Editing an antibody Fv against a ParB N-terminal domain-containing protein

The target, a ParB N-terminal domain-containing protein from Bacillota, has this sequence, which may be a single domain: KIRDIPISKIDVVPYHPFHVLMDEDMEQLVESIKRNGVMTPATVRLKEDGRYELISGHRRKKACELAGLETLKCEVKEL

The starting Fv, numbered sequentially along VH and along VL, is: VH: EVQLVQSGAEVKKPGESLKISCKGSGYSLTYDLISWVRQMPGKGLEWMGFIYPRNSETNYAPSFQGQVTISADKSISTAYLQWSSLKASDTAMYYCARTGNTFAAGEFDSWGQGTLVTVSS VL: DIQMTQSPSSLSASVGDRVTITCRASQSVFILLAWYQQKPGKAPKLLIYAADNLHSGVPSRFSGSGSGTDFTLTISSLQPEDFATYYCQQFYSEPLTFGQGTKVEIK

Predicted complex (target, then binder):
Amino acid sequence: KIRDIPISKIDVVPYHPFHVLMDEDMEQLVESIKRNGVMTPATVRLKEDGRYELISGHRRKKACELAGLETLKCEVKEL
Amino acid sequence: EVQLVQSGAEVKKPGESLKISCKGSGYSLTYDLISWVRQMPGKGLEWMGFIYPRNSETNYAPSFQGQVTISADKSISTAYLQWSSLKASDTAMYYCARTGNTFAAGEFDSWGQGTLVTVSS
Amino acid sequence: DIQMTQSPSSLSASVGDRVTITCRASQSVFILLAWYQQKPGKAPKLLIYAADNLHSGVPSRFSGSGSGTDFTLTISSLQPEDFATYYCQQFYSEPLTFGQGTKVEIK
């Protein structure tokens, strides 16, 4: 099931922002998201506290944040 | 809402040790990057380094490497900045600041109130 | 290390004026640039992130622009409460670095 999940509710473990390195591909991703929005959903799981944990899409999450978006298109997985 | 609460002002003499703290109020800072930022009297802001409390990963700005120790105790949601031997030139305001794991591209979205450290004989 | 240079170092302006502060990076930081406001005796406060995104709760008279090496913070109509020092900060690569600050005084 695909939803727009508030980025503020998505936990990233064990990663922190500087583990996602900036390179030319990343810069182009940010520009594409600013123009076109996010096409491919990231993957999250719902946690017991009502928050989400990011399973995949770390580059996409960082790019959305840099593009100024407050939500991330996500597929919510049962794990 | 995120609140970072720092320990109180310190007046010390050269050669003394010091450890100041930054506590996440009402939340765990385990998954945030916690940076320390120095502001010398009348001067600008200097990033000293960060810790990622989840795994204790640290990174220091070159000018602070070997000069201070950044650590954390995630069980009490607290980060620390520590000197083994203070110098008069360490007199400054010290801020902790967070880059939130959950909404973070690297900017500092929350700051502690600051801890004034005065080192004089 | 990426050096951040702000201009001017200080300025005086009247309430209602448009104020522009610039920040130049010694090498490209793409859009990974933040602006902070610091009032005397207070901790810095985030205004703008990723060059042009207004942080929640920040008045709309503040705006940011730029990419690469040249960035601008604009206050469209200066208010008395905007007396402060403003800092840019790059978060493209470690070590994270700040500009030297721009002090804005209200005439």

All structures and binding effects here come from computation, and none has been measured.

1. The first variant combines VH Y31T, F103V and A104E with VL Y92T. VH Tyr31 and Phe103 rest against the target's Val13 and Ile7, the VH Ala104 backbone hydrogen-bonds to its Glu65, and VL Tyr92 meets its Met22 and Glu27. The predicted binder is far looser than the starting design. No reliable pose emerges. Shrinking three aromatic side chains and adding a negative charge near target Glu65 are both plausible costs.

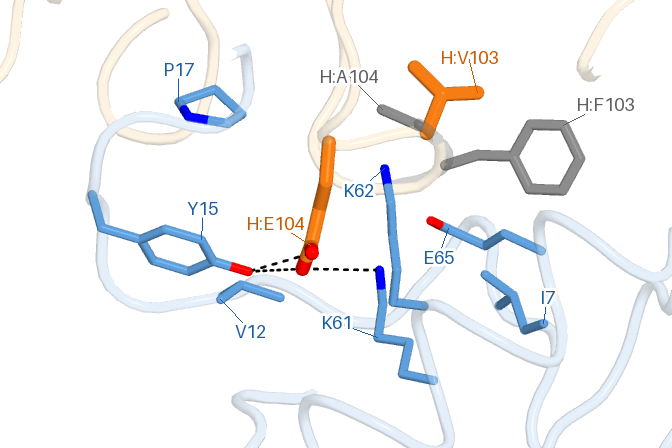
VH A104E and F103V near target Ile7, Lys62 and Glu65, with old side chains gray, new ones orange and target residues blue. Only one of the repeated predictions is pictured each time, with dashes for its possible hydrogen bonds; the text follows the consensus of the predictions, so the two can differ.

2. Next come VH Y52S and N101Q with VL F30R and I31L. VH Tyr52 and Asn101 both hydrogen-bond to the target's backbone at Tyr15, and Asn101 also at Val12. VL Phe30 covers target Met22, Glu27, Val30 and Glu31, while VL Ile31 touches target Leu66. Owing to these edits, the modeled complex weakens greatly. Its arrangement is uncertain, though losing two broad aromatic surfaces may contribute.

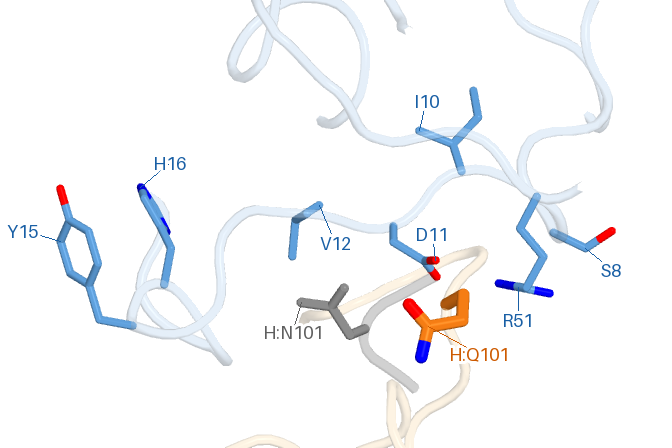
VH N101Q near target Asp11, Val12 and Tyr15.

3. VH N101P replaces the asparagine that hydrogen-bonds to target Val12, Tyr15 and Lys61, and VH F103S removes the ring beside target Ile7. When modeled, the pair appears to impair binding severely. The Fv finds no dependable placement. Proline cannot make asparagine's side-chain hydrogen bonds, and the loop may have nothing here to compensate.

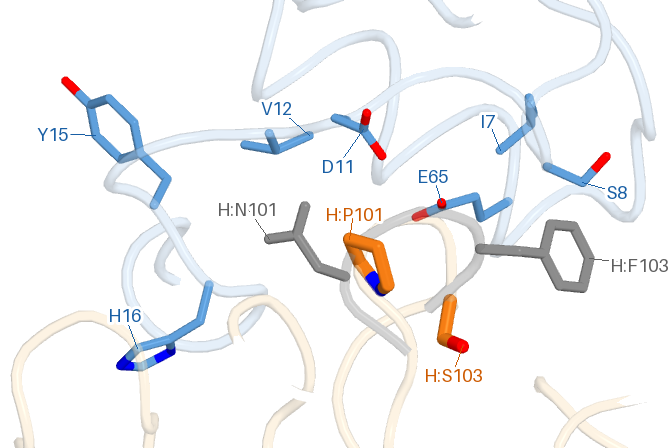
VH N101P and F103S near target Ile7, Val12 and Tyr15, with the variant laid onto the earlier pose.

4. VH Y31H changes the contact with target Val13. VL F30I, L32Y and Y92M change three residues around target Met22, of which Leu32 also reaches target Leu66. Predicted binding is much looser than for the best design so far. With no trustworthy structure, crowding by VL Tyr32 and loss of the Tyr92 hydrogen bond to target Glu27 are only possibilities.

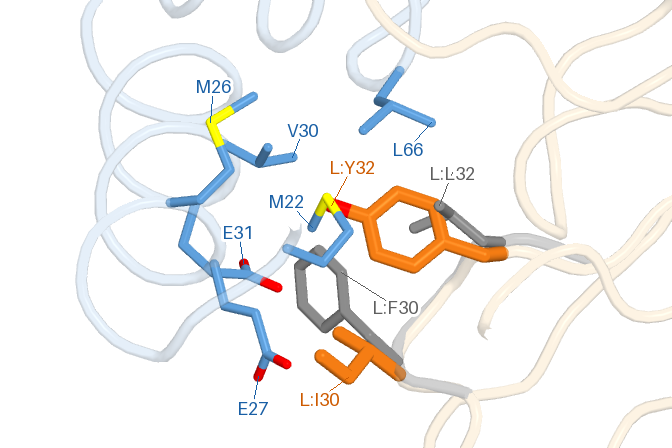
VL F30I and L32Y near target Met22, Glu27 and Leu66, with the variant laid onto the earlier pose.

5. VH T99I and A104L enlarge two CDR-H3 residues. Thr99 grazes target Pro17, and Ala104 meets target Glu65 through its backbone. With these edits, the computed complex weakens sharply. The pose is unresolved, so contacts cannot say whether either side chain, or only the combination, is responsible.

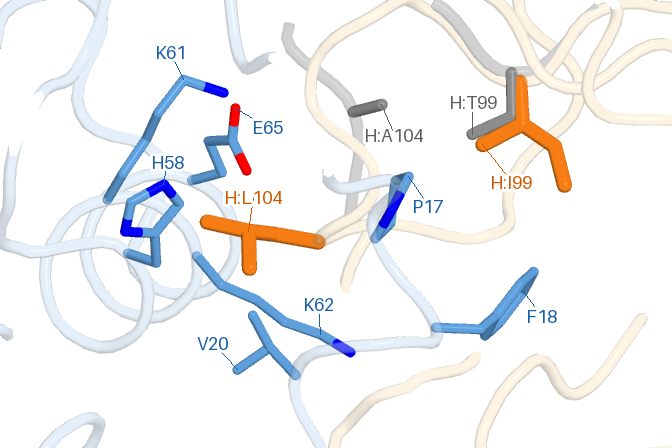
VH T99I and A104L near target Pro17, His58 and Glu65, with the variant laid onto the earlier pose.

6. This variant joins VH N101P and A104L to VL L32V and E94L. VH Asn101 and Ala104 supply the hydrogen bonds described above, VL Leu32 spans target Met22 and Leu66, and VL Glu94 only brushes target Phe18. The model indicates greatly enhanced binding, and all four edits are carried forward.

VH Leu104 nestles among target Val12, His16, Val20, His58 and Lys62, while its backbone bonds to Lys62 and Glu65. VH Pro101 makes a backbone hydrogen bond with target Val12, and VH Thr102 and Ala105 gain bonds to target Lys61 and Glu65. VL Val32 keeps both contacts, and VL Leu94 lies against target Phe18. The gain probably reflects buried nonpolar surface and a well-seated loop, but no edit can take sole credit. Both VH edits appeared in poorer variants, so context evidently matters.

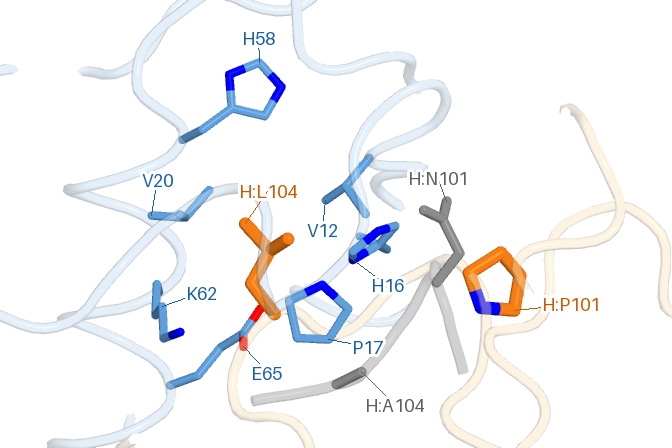
VH A104L and N101P near target Val12, Val20, His58 and Lys62, with the old binder laid onto the new pose.

7. VH Y31F, L33Y and L104A accompany VL Y92W. VH Tyr31 touches target Val13, VH Leu33 lies along target His16 to Phe18, VH Leu104 fills the pocket by target His58, and VL Tyr92 bonds to target Glu27. The binder is predicted to be far looser than the best design so far. No pose is credible. Alanine would leave the pocket largely empty, though the aromatic edits may also hurt.

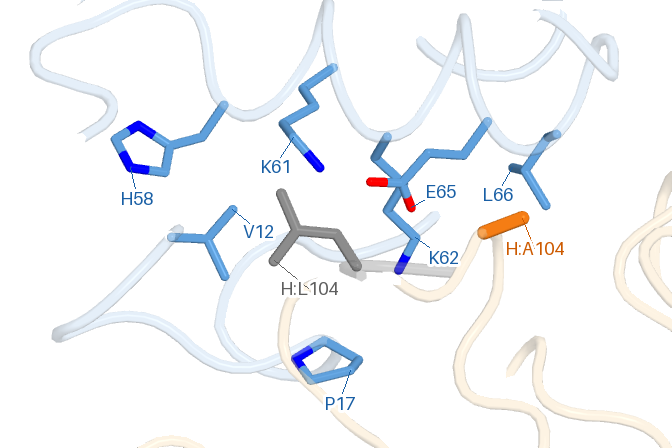
VH L104A near target Val12, His58 and Lys62, with the variant laid onto the earlier pose.

8. VH Y52I replaces a tyrosine that contacts target Pro14 and His16 and bonds to the Pro14 backbone. VL F91W enlarges a ring that now skims target Phe18. Owing to this pair, the predicted complex weakens markedly. VL Trp91 does engage Phe18, but VH Ile52 retains only His16. VH Leu33 and Phe50 lose target His16, and VH Glu57 loses its bond to target His19. Tyrosine's ring and hydroxyl may hold this patch together, or the tryptophan may displace it.

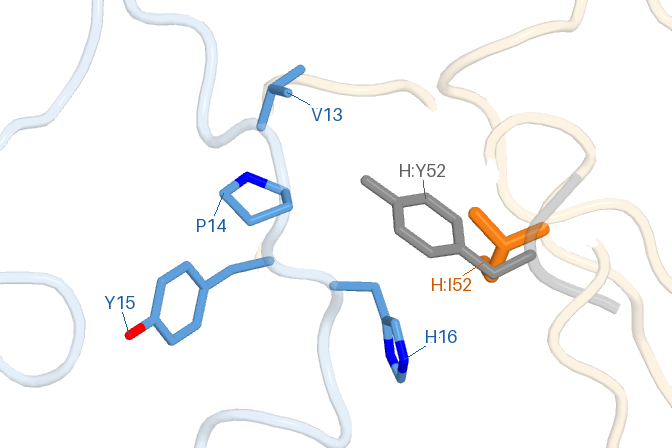
VH Y52I near target Pro14, Tyr15 and His16.

9. The edits are VH T102I and L104V with VL I31L and L94F. VH Thr102 touches target Ser8, Ile10 and Lys61, VH Leu104 occupies the pocket, and VL Ile31 and Leu94 meet target Leu66 and Phe18, respectively. In the model, this set strongly impairs binding. No convincing complex forms. Valine may be too short for the pocket, but it is one change among four.

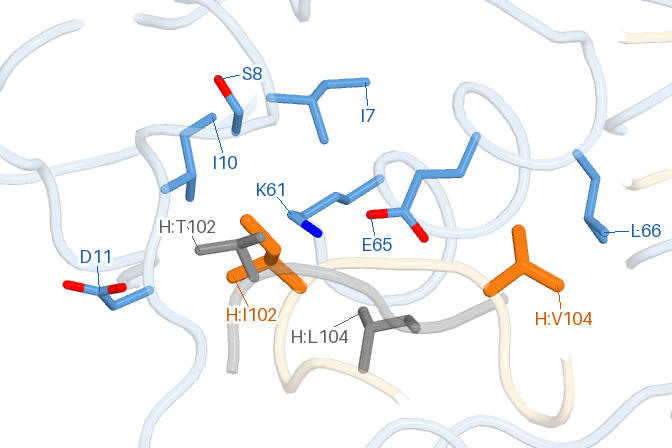
VH L104V and T102I near target Ser8, Ile10, Lys61 and Glu65.

10. VH A105T alters a residue that touches target Leu66 and bonds through its backbone to target Glu65. VL Y49N alters a framework residue in faint contact with target Glu65 and Gly68. Predicted binding is on par with the best design so far, and neither edit is kept. VH Thr105 preserves the bond and adds contact with Glu65, while VL Asn49 makes no lasting contact. VH Thr102 gains bonds to target Asp11 and Arg51 but loses Ile10, and other contacts slip, so gains and losses may cancel.

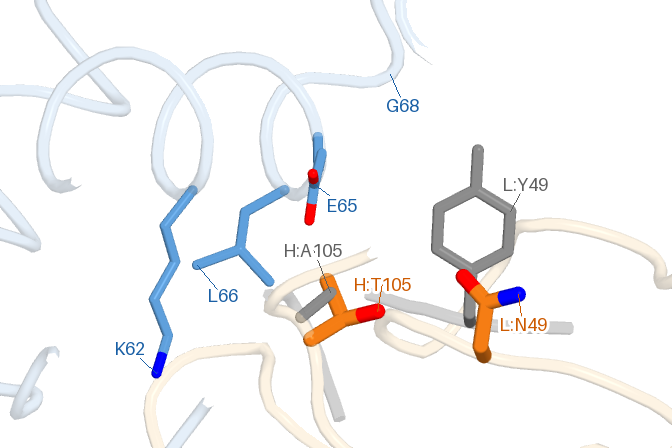
VH A105T and VL Y49N near target Glu65, Leu66 and Gly68.

11. VH L33S and P101E are combined with VL F30Y and N53S. VH Leu33 lies along target His16 to Phe18, and VL Phe30 covers the patch around target Val30. VH Pro101 and VL Asn53 bond to the target's backbone at Val12 and Leu66, respectively. These edits greatly weaken the modeled complex. The binding mode is undetermined, but serine offers little nonpolar surface and glutamate would free a backbone that proline restrains.

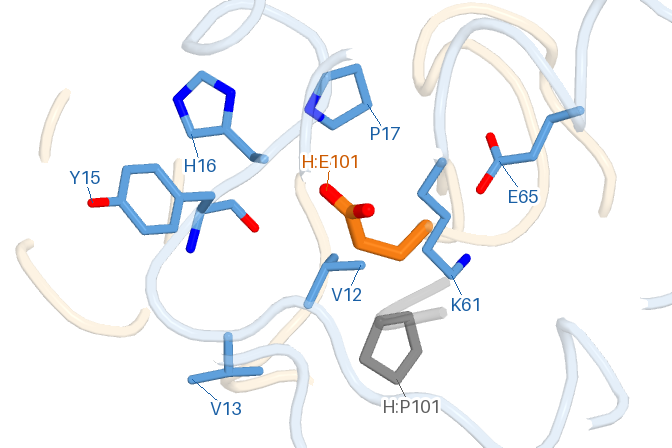
VH P101E near target Val12, Tyr15 and Lys61, with the variant laid onto the earlier pose.

12. VL F30R replaces the ring over target Met22, Glu27, Val30 and Glu31, and VL N53Y replaces the hydrogen-bond partner of target Leu66. Modeling suggests severely impaired binding. No pose can be trusted. Arginine might seem suited to two glutamates, yet both variants carrying it fare poorly. The patch may need a flat nonpolar face, although F30R is never tested alone.

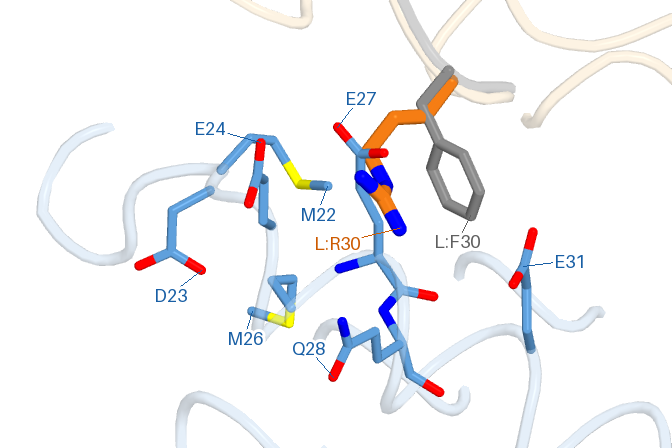
VL F30R near target Met22, Glu27 and Glu31, with the variant laid onto the earlier pose.

13. VH N55D changes a residue with no persistent target contact, and VH F103S removes a ring touching target Ile7 and Glu65. The predicted binder is tighter than the best design so far, and both edits are carried forward. Asp55 stays clear of the target, Ser103 makes only glancing contacts, and VH Leu104 adds target Lys61. These contacts do not readily explain the gain. Perhaps a small neighbor lets Leu104 settle, an anchor that variant 3 lacked when it paired Ser103 with Pro101.

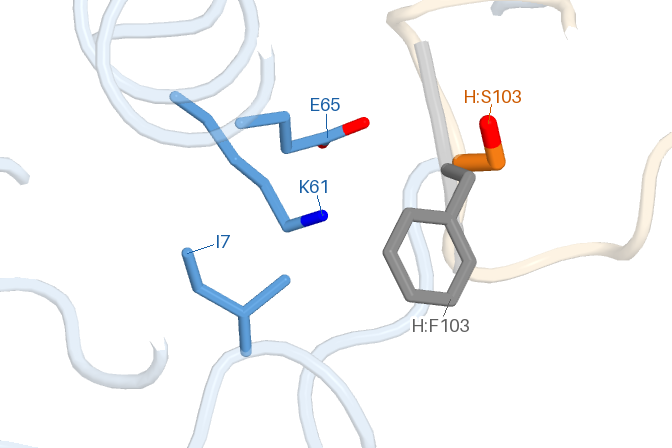
VH F103S near target Ile7, Lys61 and Glu65.

14. All four edits lie in VH: Y31N, R54G, P101Q and S103L. Tyr31 and Arg54 touch target Val13 and Pro14, Pro101 bonds to target Val12, and Ser103 makes little contact. Owing to these edits, the computed complex weakens greatly. Asn31 only grazes the target, Gly54 loses contact, and Gln101 bonds to target Val12 and Lys61. Leu103 now meets much of the pocket that held Leu104, while VH Leu33 loses target His16 and Phe18. The loop seems to have shifted at its neighbors' expense.

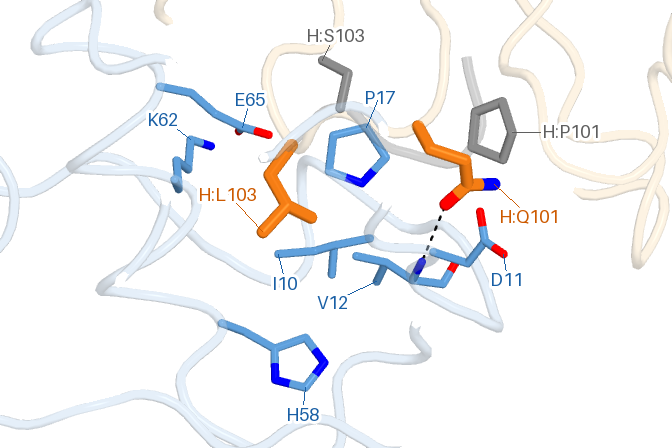
VH S103L and P101Q near target Asp11, Val12, His58 and Lys62.

15. VH S103F restores the ring at a lightly engaged position, and VL A50R lengthens a residue beside target Leu66. The modeled pair appears to impair binding substantially. VH Phe103 reaches target Ile7, Ser8 and Glu65, and VL Arg50 bonds to the Glu65 backbone. However, VH Thr99, VH Thr102 and VL Phe30 each lose a contact. Since an earlier strong design accommodated Phe103, the bulky arginine is the likelier main cause.

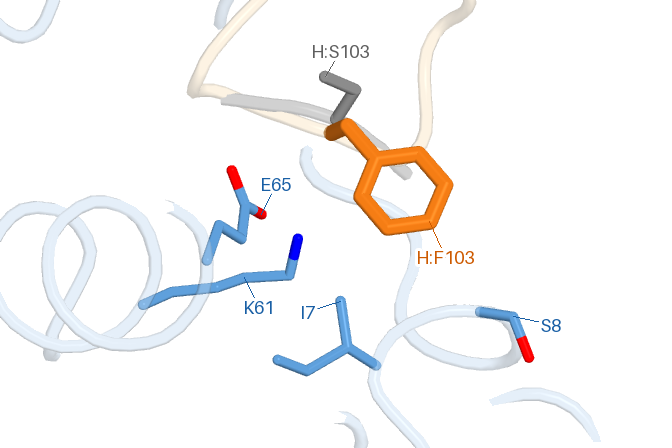
VH S103F near target Ile7, Ser8 and Glu65.

16. VH Y52S shortens the tyrosine that meets target Pro14, Tyr15 and His16, and VH L104P replaces the pocket leucine. Predicted binding is far looser than for the best design so far. Ser52 scarcely reaches target His16. Pro104 touches only target Glu65 and Leu66, and the backbone bonds at VH positions 101 and 104 disappear. Proline lacks both leucine's reach and a backbone NH, so two anchors are probably lost together.

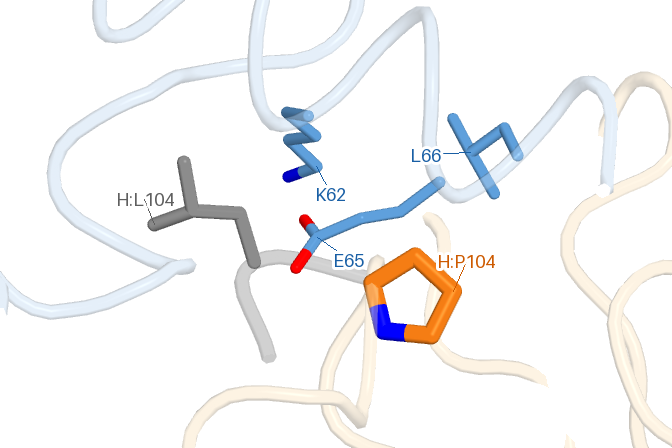
VH L104P near target Lys62, Glu65 and Leu66, with the old binder laid onto the new pose.

The best design overall is variant 13, which carries VH N55D, N101P, F103S and A104L with VL L32V and E94L. Its interface is modeled with confidence, and it is predicted to bind far better than the starting Fv.

Its sequence is: VH: EVQLVQSGAEVKKPGESLKISCKGSGYSLTYDLISWVRQMPGKGLEWMGFIYPRDSETNYAPSFQGQVTISADKSISTAYLQWSSLKASDTAMYYCARTGPTSLAGEFDSWGQGTLVTVSS VL: DIQMTQSPSSLSASVGDRVTITCRASQSVFIVLAWYQQKPGKAPKLLIYAADNLHSGVPSRFSGSGSGTDFTLTISSLQPEDFATYYCQQFYSLPLTFGQGTKVEIK

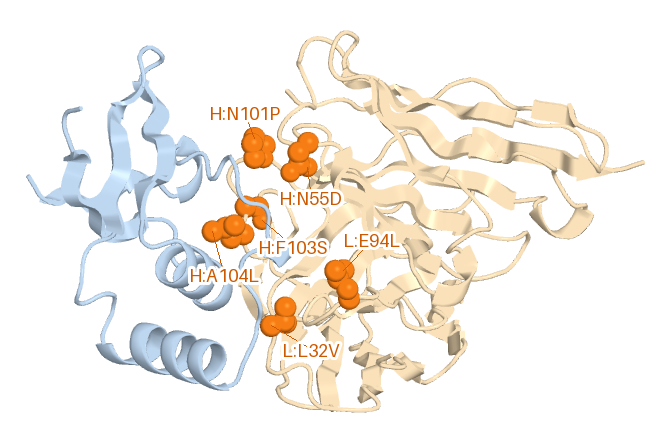
The final complex, with the target pale blue, the binder pale orange and side chains that differ from the start as orange spheres.

For this target, the predictions favor a leucine at VH 104 in the pocket formed by target Val12, Val20, His58 and Lys62. They pair it with proline at VH 101, a small serine at VH 103, and CDR-H3 backbone bonds to target Val12, Lys61, Lys62 and Glu65. Along target Val13 to His19, they favor tyrosines at VH 31 and 52 and a hydrogen-bonding glutamate at VH 57. Target Phe18 is best surrounded by the nonpolar VH Leu33, VH Phe50, VL Leu94 and VL Leu96. Target Met22 and Glu27 suit the rings of VL Phe30 and Tyr92, while target Leu66 suits compact nonpolar residues at VL 31, 32 and 50 and a hydrogen bond from VL Asn53.

The predictions disfavor shortening VH Leu104, placing a competing leucine beside it, removing the VH Tyr52 ring, and putting arginine at VL 30 or 50. Because every variant combines edits, these preferences are inferences about combinations and may not hold for each edit alone.